# Nanobody mutations against an ABM domain-containing protein

The target is an ABM domain-containing protein from Actinomycetota.

Target sequence: MAELQVIARHTIAEGKENETLALYPMLAEASRAEPGNVAFEVYQQVGDPRRVMIYERYASRDAFDAHRETPHFKELVLGQIVPRLADRVVESFDVAD

Starting nanobody, numbered sequentially along the chain: QVQLQESGGGLVQAGGSLRLSCAASGSTSGIGVVGWYRQAPGKEREFVAAIESSGGTAYRDSVKGRFTISRDNAKNTVYLQMNSLKPEDTAVYYCAALSERRGIDRLYWGQGTQVTVSS

Co-folded model of the target and the binder:
């Protein structure tokens, strides 16, 4: 099973930067505790506080599917982050062993 | 691209029911997560309910037991059955979809449907 690399790009809605940015540390902590997570690193674009990139790595695509079923994905991503985003694009890439 | 069309909104008395529909069109294969969000005047947009392609669901605590989200994959449509409606449920309801196309997952929003619950 190939590892999966995931790049999530968020554009935070104007005026929502501070409250949204406060959520990412909690998401990262919970996601790194998942058995199938290899990496979960959150970056903010220099010069643009509304632009966030998340570098994620999972042991398999099944592990990424499981990540999206977790309580923290549902509560933090779907429940709090998404309603404060203007845009969200997630790309996944199979990585050779 | 994906277009989302909400329908089923309207005026209803407290205690009543409405069923909202979110029909997806365009490049609809691979839509994974569909959710309902709502926004009342002067308030922030808030999560209501979501359903994954696997059938897994999530609900805002204040609507658990009153609202039910479901999907019909053959029709590319997601439904929100809203029972025991309260004036506090008054809002524009938006459908949102995360499209899962080979390696890319993008957020799409519908235009919204008004739900008004009179006391």
């Amino acid at each position: 099973m190939a590892e999966l690399q995931v790049i999530a790009r968020h554009t935070i809605a104007e005026g929502k930067e501070n409250e949204t940015l406060a959520l990412y540390p909690m998401l990262a902590e919970a996601s790194r505790a998942e058995p199938g997570n290899v990496a979960f690193e959150v970056y903010q674009q220099v010069g643009d506080p509304r632009r966030v990139m998340i570098y994620e790595r999972y042991a398999s695509r099944d592990a990424f599917d499981a990540h999206r079923e977790t309580p923290h994905f549902k509560e933090l991503v779907l429940g709090q982050i998404v309603p404060r985003l203007a845009d969200r694009v997630v790309e996944s890439f199979d990585v050779a062993d | 691209q994906v277009q989302l069309q909400e329908s089923g909104g309207g005026l209803v008395q407290a205690g009543g029911s409405l069923r909202l529909s979110c029909a997806a069109s365009g490049s609809t294969s691979g839509i994974g997560v569909v959710g309902w969000y709502r926004q009342a005047p002067g308030k922030e947009r808030e999560f209501v309910a979501a359903i994954e392609s696997s059938g897994g669901t999530a609900y805002r605590d204040s609507v658990k037991g009153r609202f039910t989200i479901s999907r019909d994959n053959a029709k590319n449509t997601v439904y929100l059955q809203m029972n025991s409606l309260k004036p506090e449920d008054t809002a524009v309801y938006y459908c949102a979809a995360l499209s899962e196309r080979r390696g890319i997952d993008r957020l799409y929003w519908g235009q919204g449907t008004q739900v008004t619950v009179s006391s």

All structures here, and all verdicts on whether a mutation strengthens, weakens or preserves binding, are computed rather than measured.

## Trial 1

Would Leu107→Arg likely compromise the binder's hold on the target?

Yes, the predicted hold is far weaker. In the binder's CDR3, Leu107 rests against target Val82 and Arg88, and its backbone hydrogen-bonds to that of Arg88. The variant cannot be placed reliably on the target, so its contacts are unknown. Plausibly, arginine spoils a hydrophobic fit and brings a positive charge beside Arg88. The starting design remains the best so far.

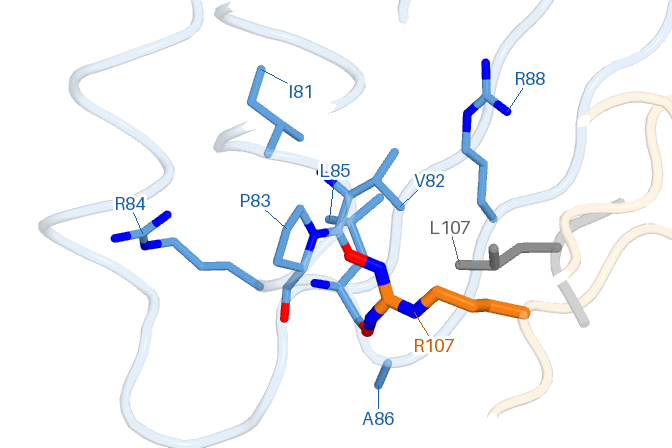
Leu107→Arg, with the old side chain in gray, the new one in orange, and target residues including Val82, Pro83 and Arg88 in blue. Dashes in these pictures mark polar contacts in a single prediction; the text goes by what most predictions agree on, which may be fewer bonds.

## Trial 2

Would Gly103→Phe be a step backward for this binder?

No, the prediction is more like standing still. This CDR3 position makes a main-chain hydrogen bond with target Ser92 before and after, and binder Arg102 gains a backbone hydrogen bond to the same serine. The added ring finds no partner, which may be why it brings no benefit. Gly103 stays.

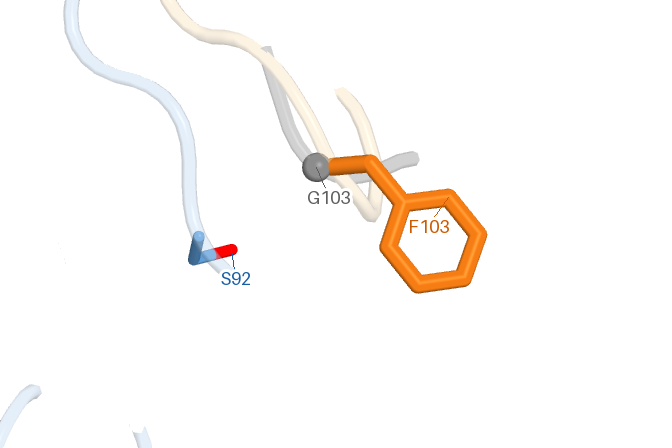
Gly103→Phe beside target Ser92.

## Trial 3

What is the expected binding outcome of Leu107→Trp?

Probably diminished binding. Leucine fits against target Val82 and Arg88, whereas the tryptophan variant yields no trustworthy model of the complex. Both side chains are hydrophobic, so the likely difficulty is size or shape, with the rigid indole too large for the space. The mutation is dropped.

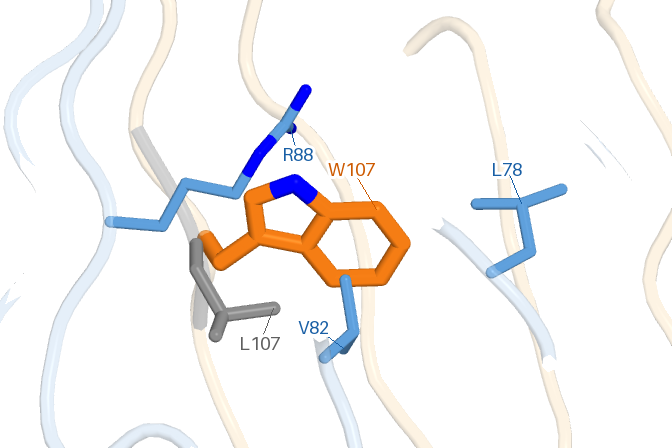
Leu107→Trp with target Leu78, Val82 and Arg88.

## Trial 4

Up, down, or flat: how does Asp105→Tyr affect binding?

Down, by prediction. Asp105 in the binder's CDR3 forms a salt bridge with target Arg68, lies against Val90 and pairs with the Val90 backbone. How the variant sits on the target is uncertain. Tyrosine removes a charge and adds a large ring that may crowd the paired backbones, and this trial alone cannot separate those effects. Asp105 is retained.

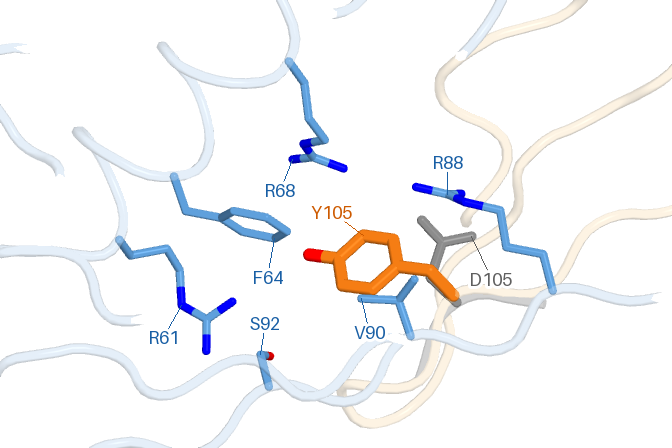
Asp105→Tyr among target residues including Phe64, Arg68, Arg88 and Val90.

## Trial 5

What happens to binding in the Glu52→Tyr variant?

It likely goes up, by a large margin. Glu52 in the binder's CDR2 holds a negative charge close to target Glu69. Tyrosine is neutral, hydrogen-bonds to the backbone of target Arg68, and nestles against Arg68, Glu69, Lys74 and Leu78. Relief of charge repulsion is a reasonable explanation, though the new contacts may contribute. Tyr52 is carried forward in the best design so far.

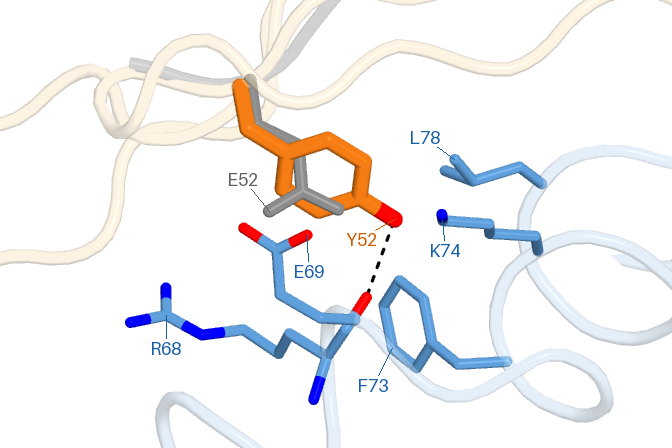
Glu52→Tyr with target Arg68, Glu69, Phe73, Lys74 and Leu78.

## Trial 6

Would Leu107→Glu disrupt binding to the target?

Yes, modelled binding falls below that of the best design so far. Glutamate keeps the backbone hydrogen bond and packing with target Arg88 and even adds a salt bridge to it, but contact with Val82 disappears. The charge pair apparently cannot repay the loss of leucine's hydrophobic fit, so Leu107 stays.

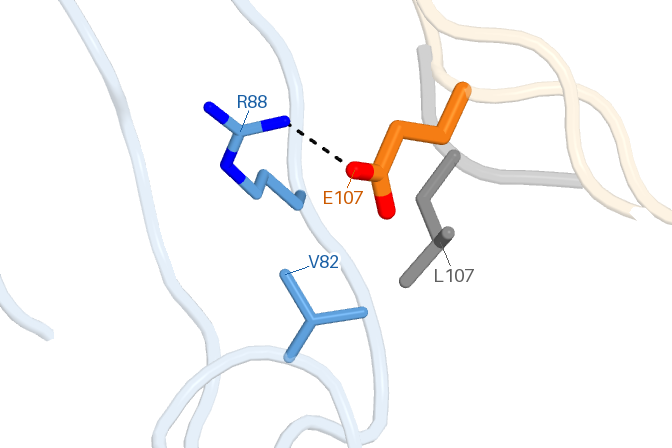
Leu107→Glu next to target Val82 and Arg88.

## Trial 7

Would Gly56→Ser likely compromise the binder's hold on the target?

Unlikely; the hold is predicted to tighten greatly. Gly56 in CDR2 has no lasting contact with the target, while serine hydrogen-bonds to Lys74 on a target helix. Binder Thr57 also gains a backbone hydrogen bond to Lys74, although binder Glu100 loses its salt bridge with target Arg68. Better anchoring of the loop at the lysine seems to outweigh that loss. Ser56 joins Tyr52 in the best design so far.

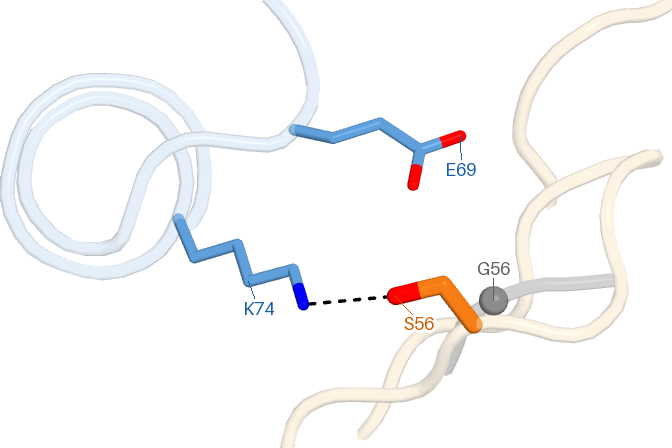
Gly56→Ser with target Glu69 and Lys74.

## Trial 8

Would Asp105→His be a step backward for this binder?

Yes, computed binding worsens sharply. In the best design so far, the salt bridge from Asp105 goes to target Arg88. Histidine gives this up, keeps the backbone pairing with Val90, and adds hydrogen bonding to target Arg68 and Val90 along with packing against Val90. Elsewhere, binder Ile104 meets target Glu91 and binder Leu98 leaves Arg88.

These contacts do not readily explain so large a drop. As with tyrosine, a ring may fit poorly here. The mutation is dropped.

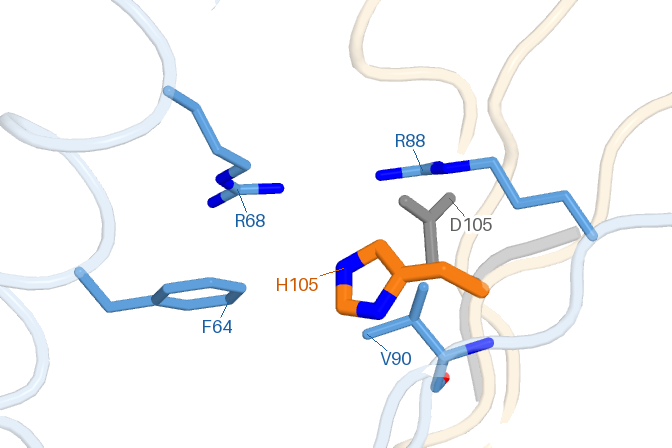
Asp105→His with target Phe64, Arg68, Arg88 and Val90.

## Trial 9

What is the expected binding outcome of Gly32→Trp?

Probably improved binding. Gly32 in CDR1 makes no consistent contact, but tryptophan reaches target Arg68 and Phe73. A broad indole suits both an aromatic neighbor and arginine's flat charged group, which may account for the gain. Binder Glu100 also forms salt bridges with target Arg61 and Arg68, and binder Ser56 adds a hydrogen bond to target Glu69, while binder Leu107 loses its backbone bond with Arg88. Trp32 is carried forward with Tyr52 and Ser56.

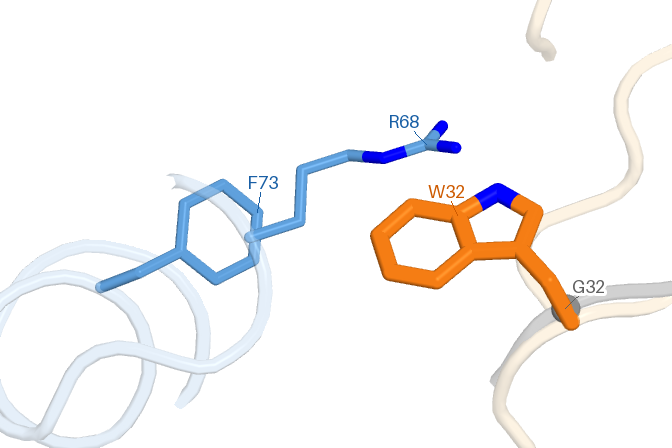
Gly32→Trp beside target Arg68 and Phe73.

## Trial 10

Up, down, or flat: how does Ile104→His affect binding?

Flat, as modelled. Ile104 in CDR3 only grazes Val89, Val90 and Glu91 on a target strand. Histidine leans on Glu91 and hydrogen-bonds to it, but that bond may do little more than replace bonds to water. The best design so far keeps Ile104.

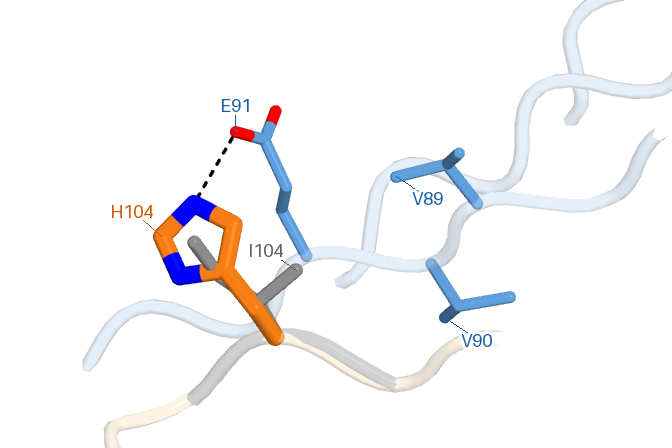
Ile104→His alongside target Val89, Val90 and Glu91.

## Trial 11

What happens to binding in the Gly103→Ser variant?

It likely stays put. Serine preserves the main-chain hydrogen bond with target Ser92, and its hydroxyl adds no contact. Together with the phenylalanine result, this suggests that the position works through its backbone. The mutation is not carried forward.

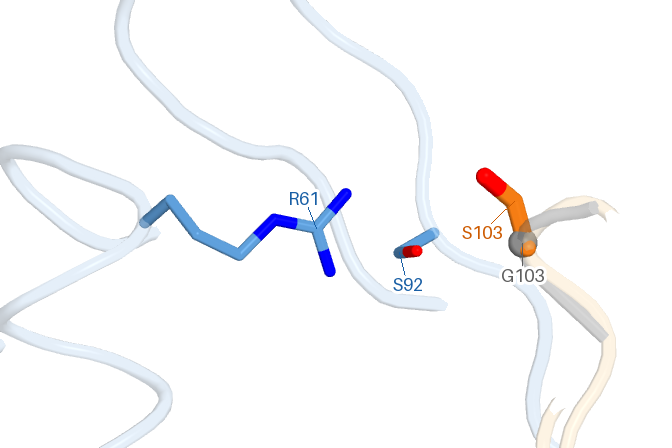
Gly103→Ser with target Arg61 and Ser92.

## Trial 12

Would Asp105→Ser disrupt binding to the target?

No, predicted binding looks undisturbed. Serine keeps the backbone pairing with target Val90 but gives up the packing there and the salt bridge to Arg88. Binder Gly103 gains backbone hydrogen bonding to target Ser92, while binder Ser56 and Leu98 lose their contacts with Glu69 and Arg88, respectively. The negative charge thus appears dispensable, pointing to bulk as the likelier problem with tyrosine and histidine. Asp105 stays.

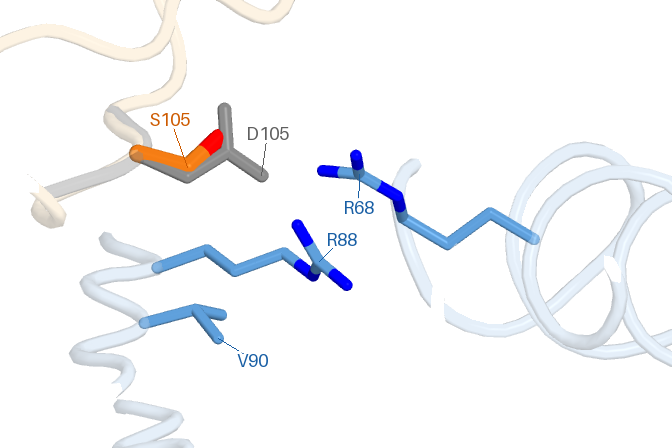
Asp105→Ser with target Arg68, Arg88 and Val90.

## Trial 13

Would Tyr52→His likely compromise the binder's hold on the target?

Unlikely; the hold is expected to stay about the same. Histidine still touches target Glu69 and Lys74 but lacks tyrosine's contacts with Arg68 and Leu78. Binder Val33 now meets Leu78, perhaps compensating in part. Like tyrosine, histidine avoids placing a negative charge near Glu69. Tyr52 is retained.

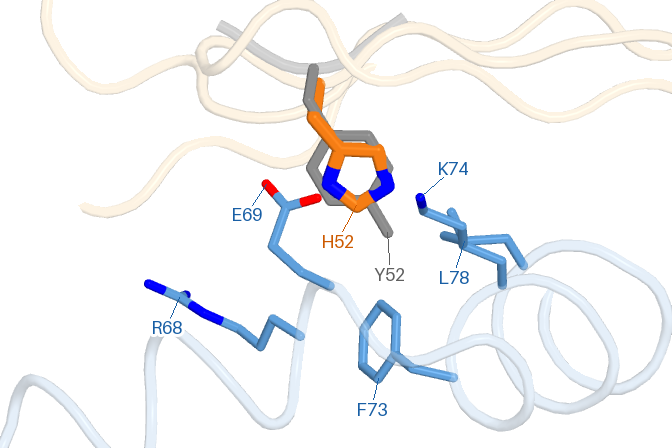
Tyr52→His among target Arg68, Glu69, Phe73, Lys74 and Leu78.

## Trial 14

Would Leu98→Gly be a step backward for this binder?

No, computed binding more or less stands still. Removing this CDR3 side chain ends its contact with target Arg88. Binder Ser56 also loses its hydrogen bond to target Glu69, and binder Leu107 its packing against Val82. The contacts do not explain why these losses are tolerated, and the result cautions against attributing Leu107's value to Val82 alone. Leu98 stays.

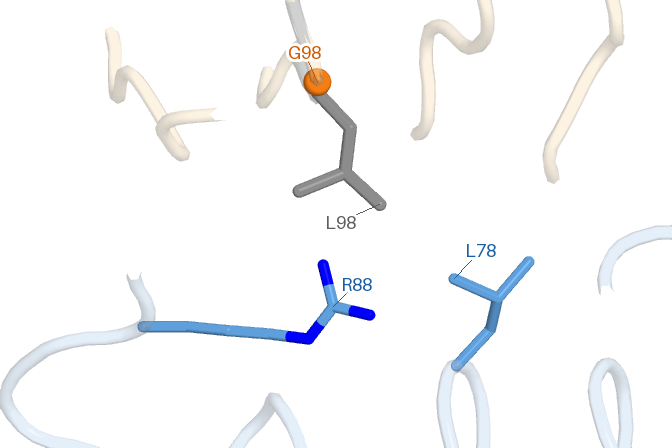
Leu98→Gly with target Leu78 and Arg88.

## Trial 15

What is the expected binding outcome of Gly103→Asn?

Probably unchanged binding. Asparagine maintains the main-chain bond with target Ser92 and adds a hydrogen bond to Arg61 on a target helix. That extra bond seems worth little, again consistent with a position where the backbone matters most. Gly103 remains in the best design so far.

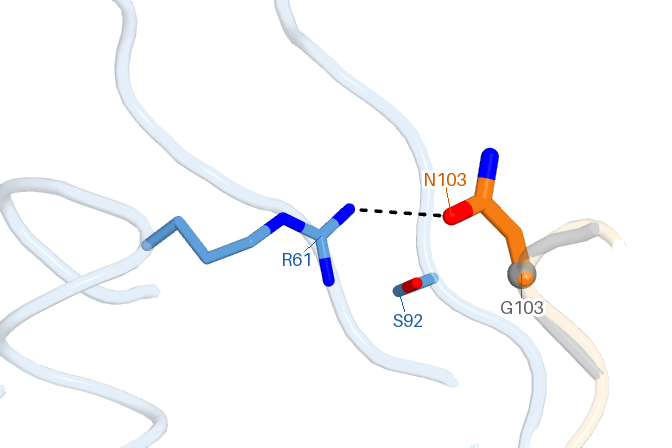
Gly103→Asn beside target Arg61 and Ser92.

## Trial 16

Up, down, or flat: how does Tyr52→Ser affect binding?

Flat, according to the prediction. Serine merely brushes target Glu69, giving up tyrosine's broad packing and its hydrogen bond to Arg68. At target Leu78, binder Val33 gains contact as binder Phe47 loses it. Since so small a residue does about as well, the earlier gain at position 52 probably owes most to removing glutamate's charge. Tyr52 is kept.

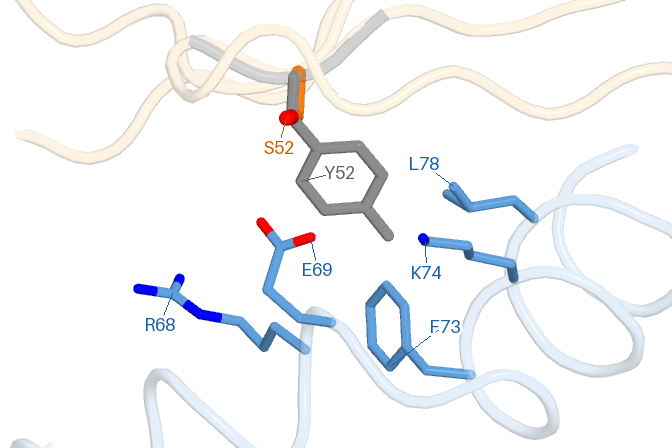
Tyr52→Ser with target Arg68, Glu69, Phe73, Lys74 and Leu78.

## What does this target want from a binder?

The best design overall carries Gly32→Trp, Glu52→Tyr and Gly56→Ser, and is predicted to bind far better than the starting nanobody.

Its sequence: QVQLQESGGGLVQAGGSLRLSCAASGSTSGIWVVGWYRQAPGKEREFVAAIYSSGSTAYRDSVKGRFTISRDNAKNTVYLQMNSLKPEDTAVYYCAALSERRGIDRLYWGQGTQVTVSS

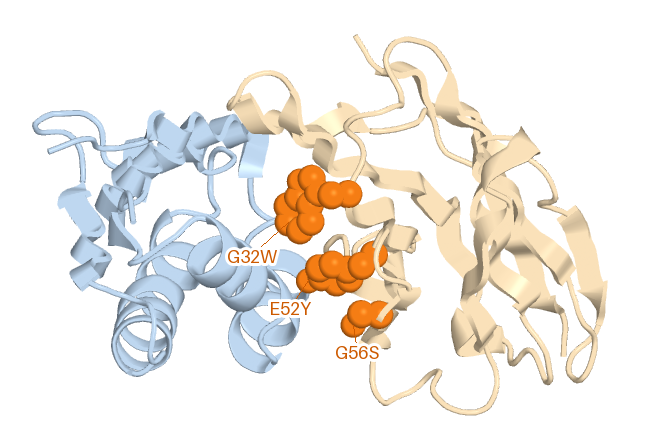
The whole final complex, with the target in pale blue, the binder in pale orange, and side chains that differ from the start as orange spheres.

Along the target's helices, the predictions favor a large aromatic residue at binder position 32, against Arg68 and Phe73, and a small hydrogen-bonding residue at 56, within reach of Lys74 and Glu69. At position 52, tyrosine, histidine and serine fare alike, so the main need appears to be avoiding a negative charge beside target Glu69.

Along the target's strand, the modelled CDR3 pairs its backbone with Val90 and Ser92 through positions 105 and 103. The predictions favor a compact side chain at 105, either aspartate or serine, and leucine at 107 against target Val82 and Arg88. Positions 98, 103 and 104 tolerate the mutations tried without improving.

In the model, binder framework residues Tyr37, Arg45, Phe47 and Trp109 cover the target patch of Leu78, Gly79, Val82 and Pro83. Binder Glu44 forms salt bridges with target Lys16 and Arg84, as binder Glu100 does with Arg61 and Arg68. These binder positions are never varied, so their importance is untested.

The predictions argue against glutamate at 52, rings at 105, and charged or oversized side chains at 107. They also suggest that an added hydrogen bond or salt bridge is not enough in itself, and that a side chain's size and charge must first suit its surroundings.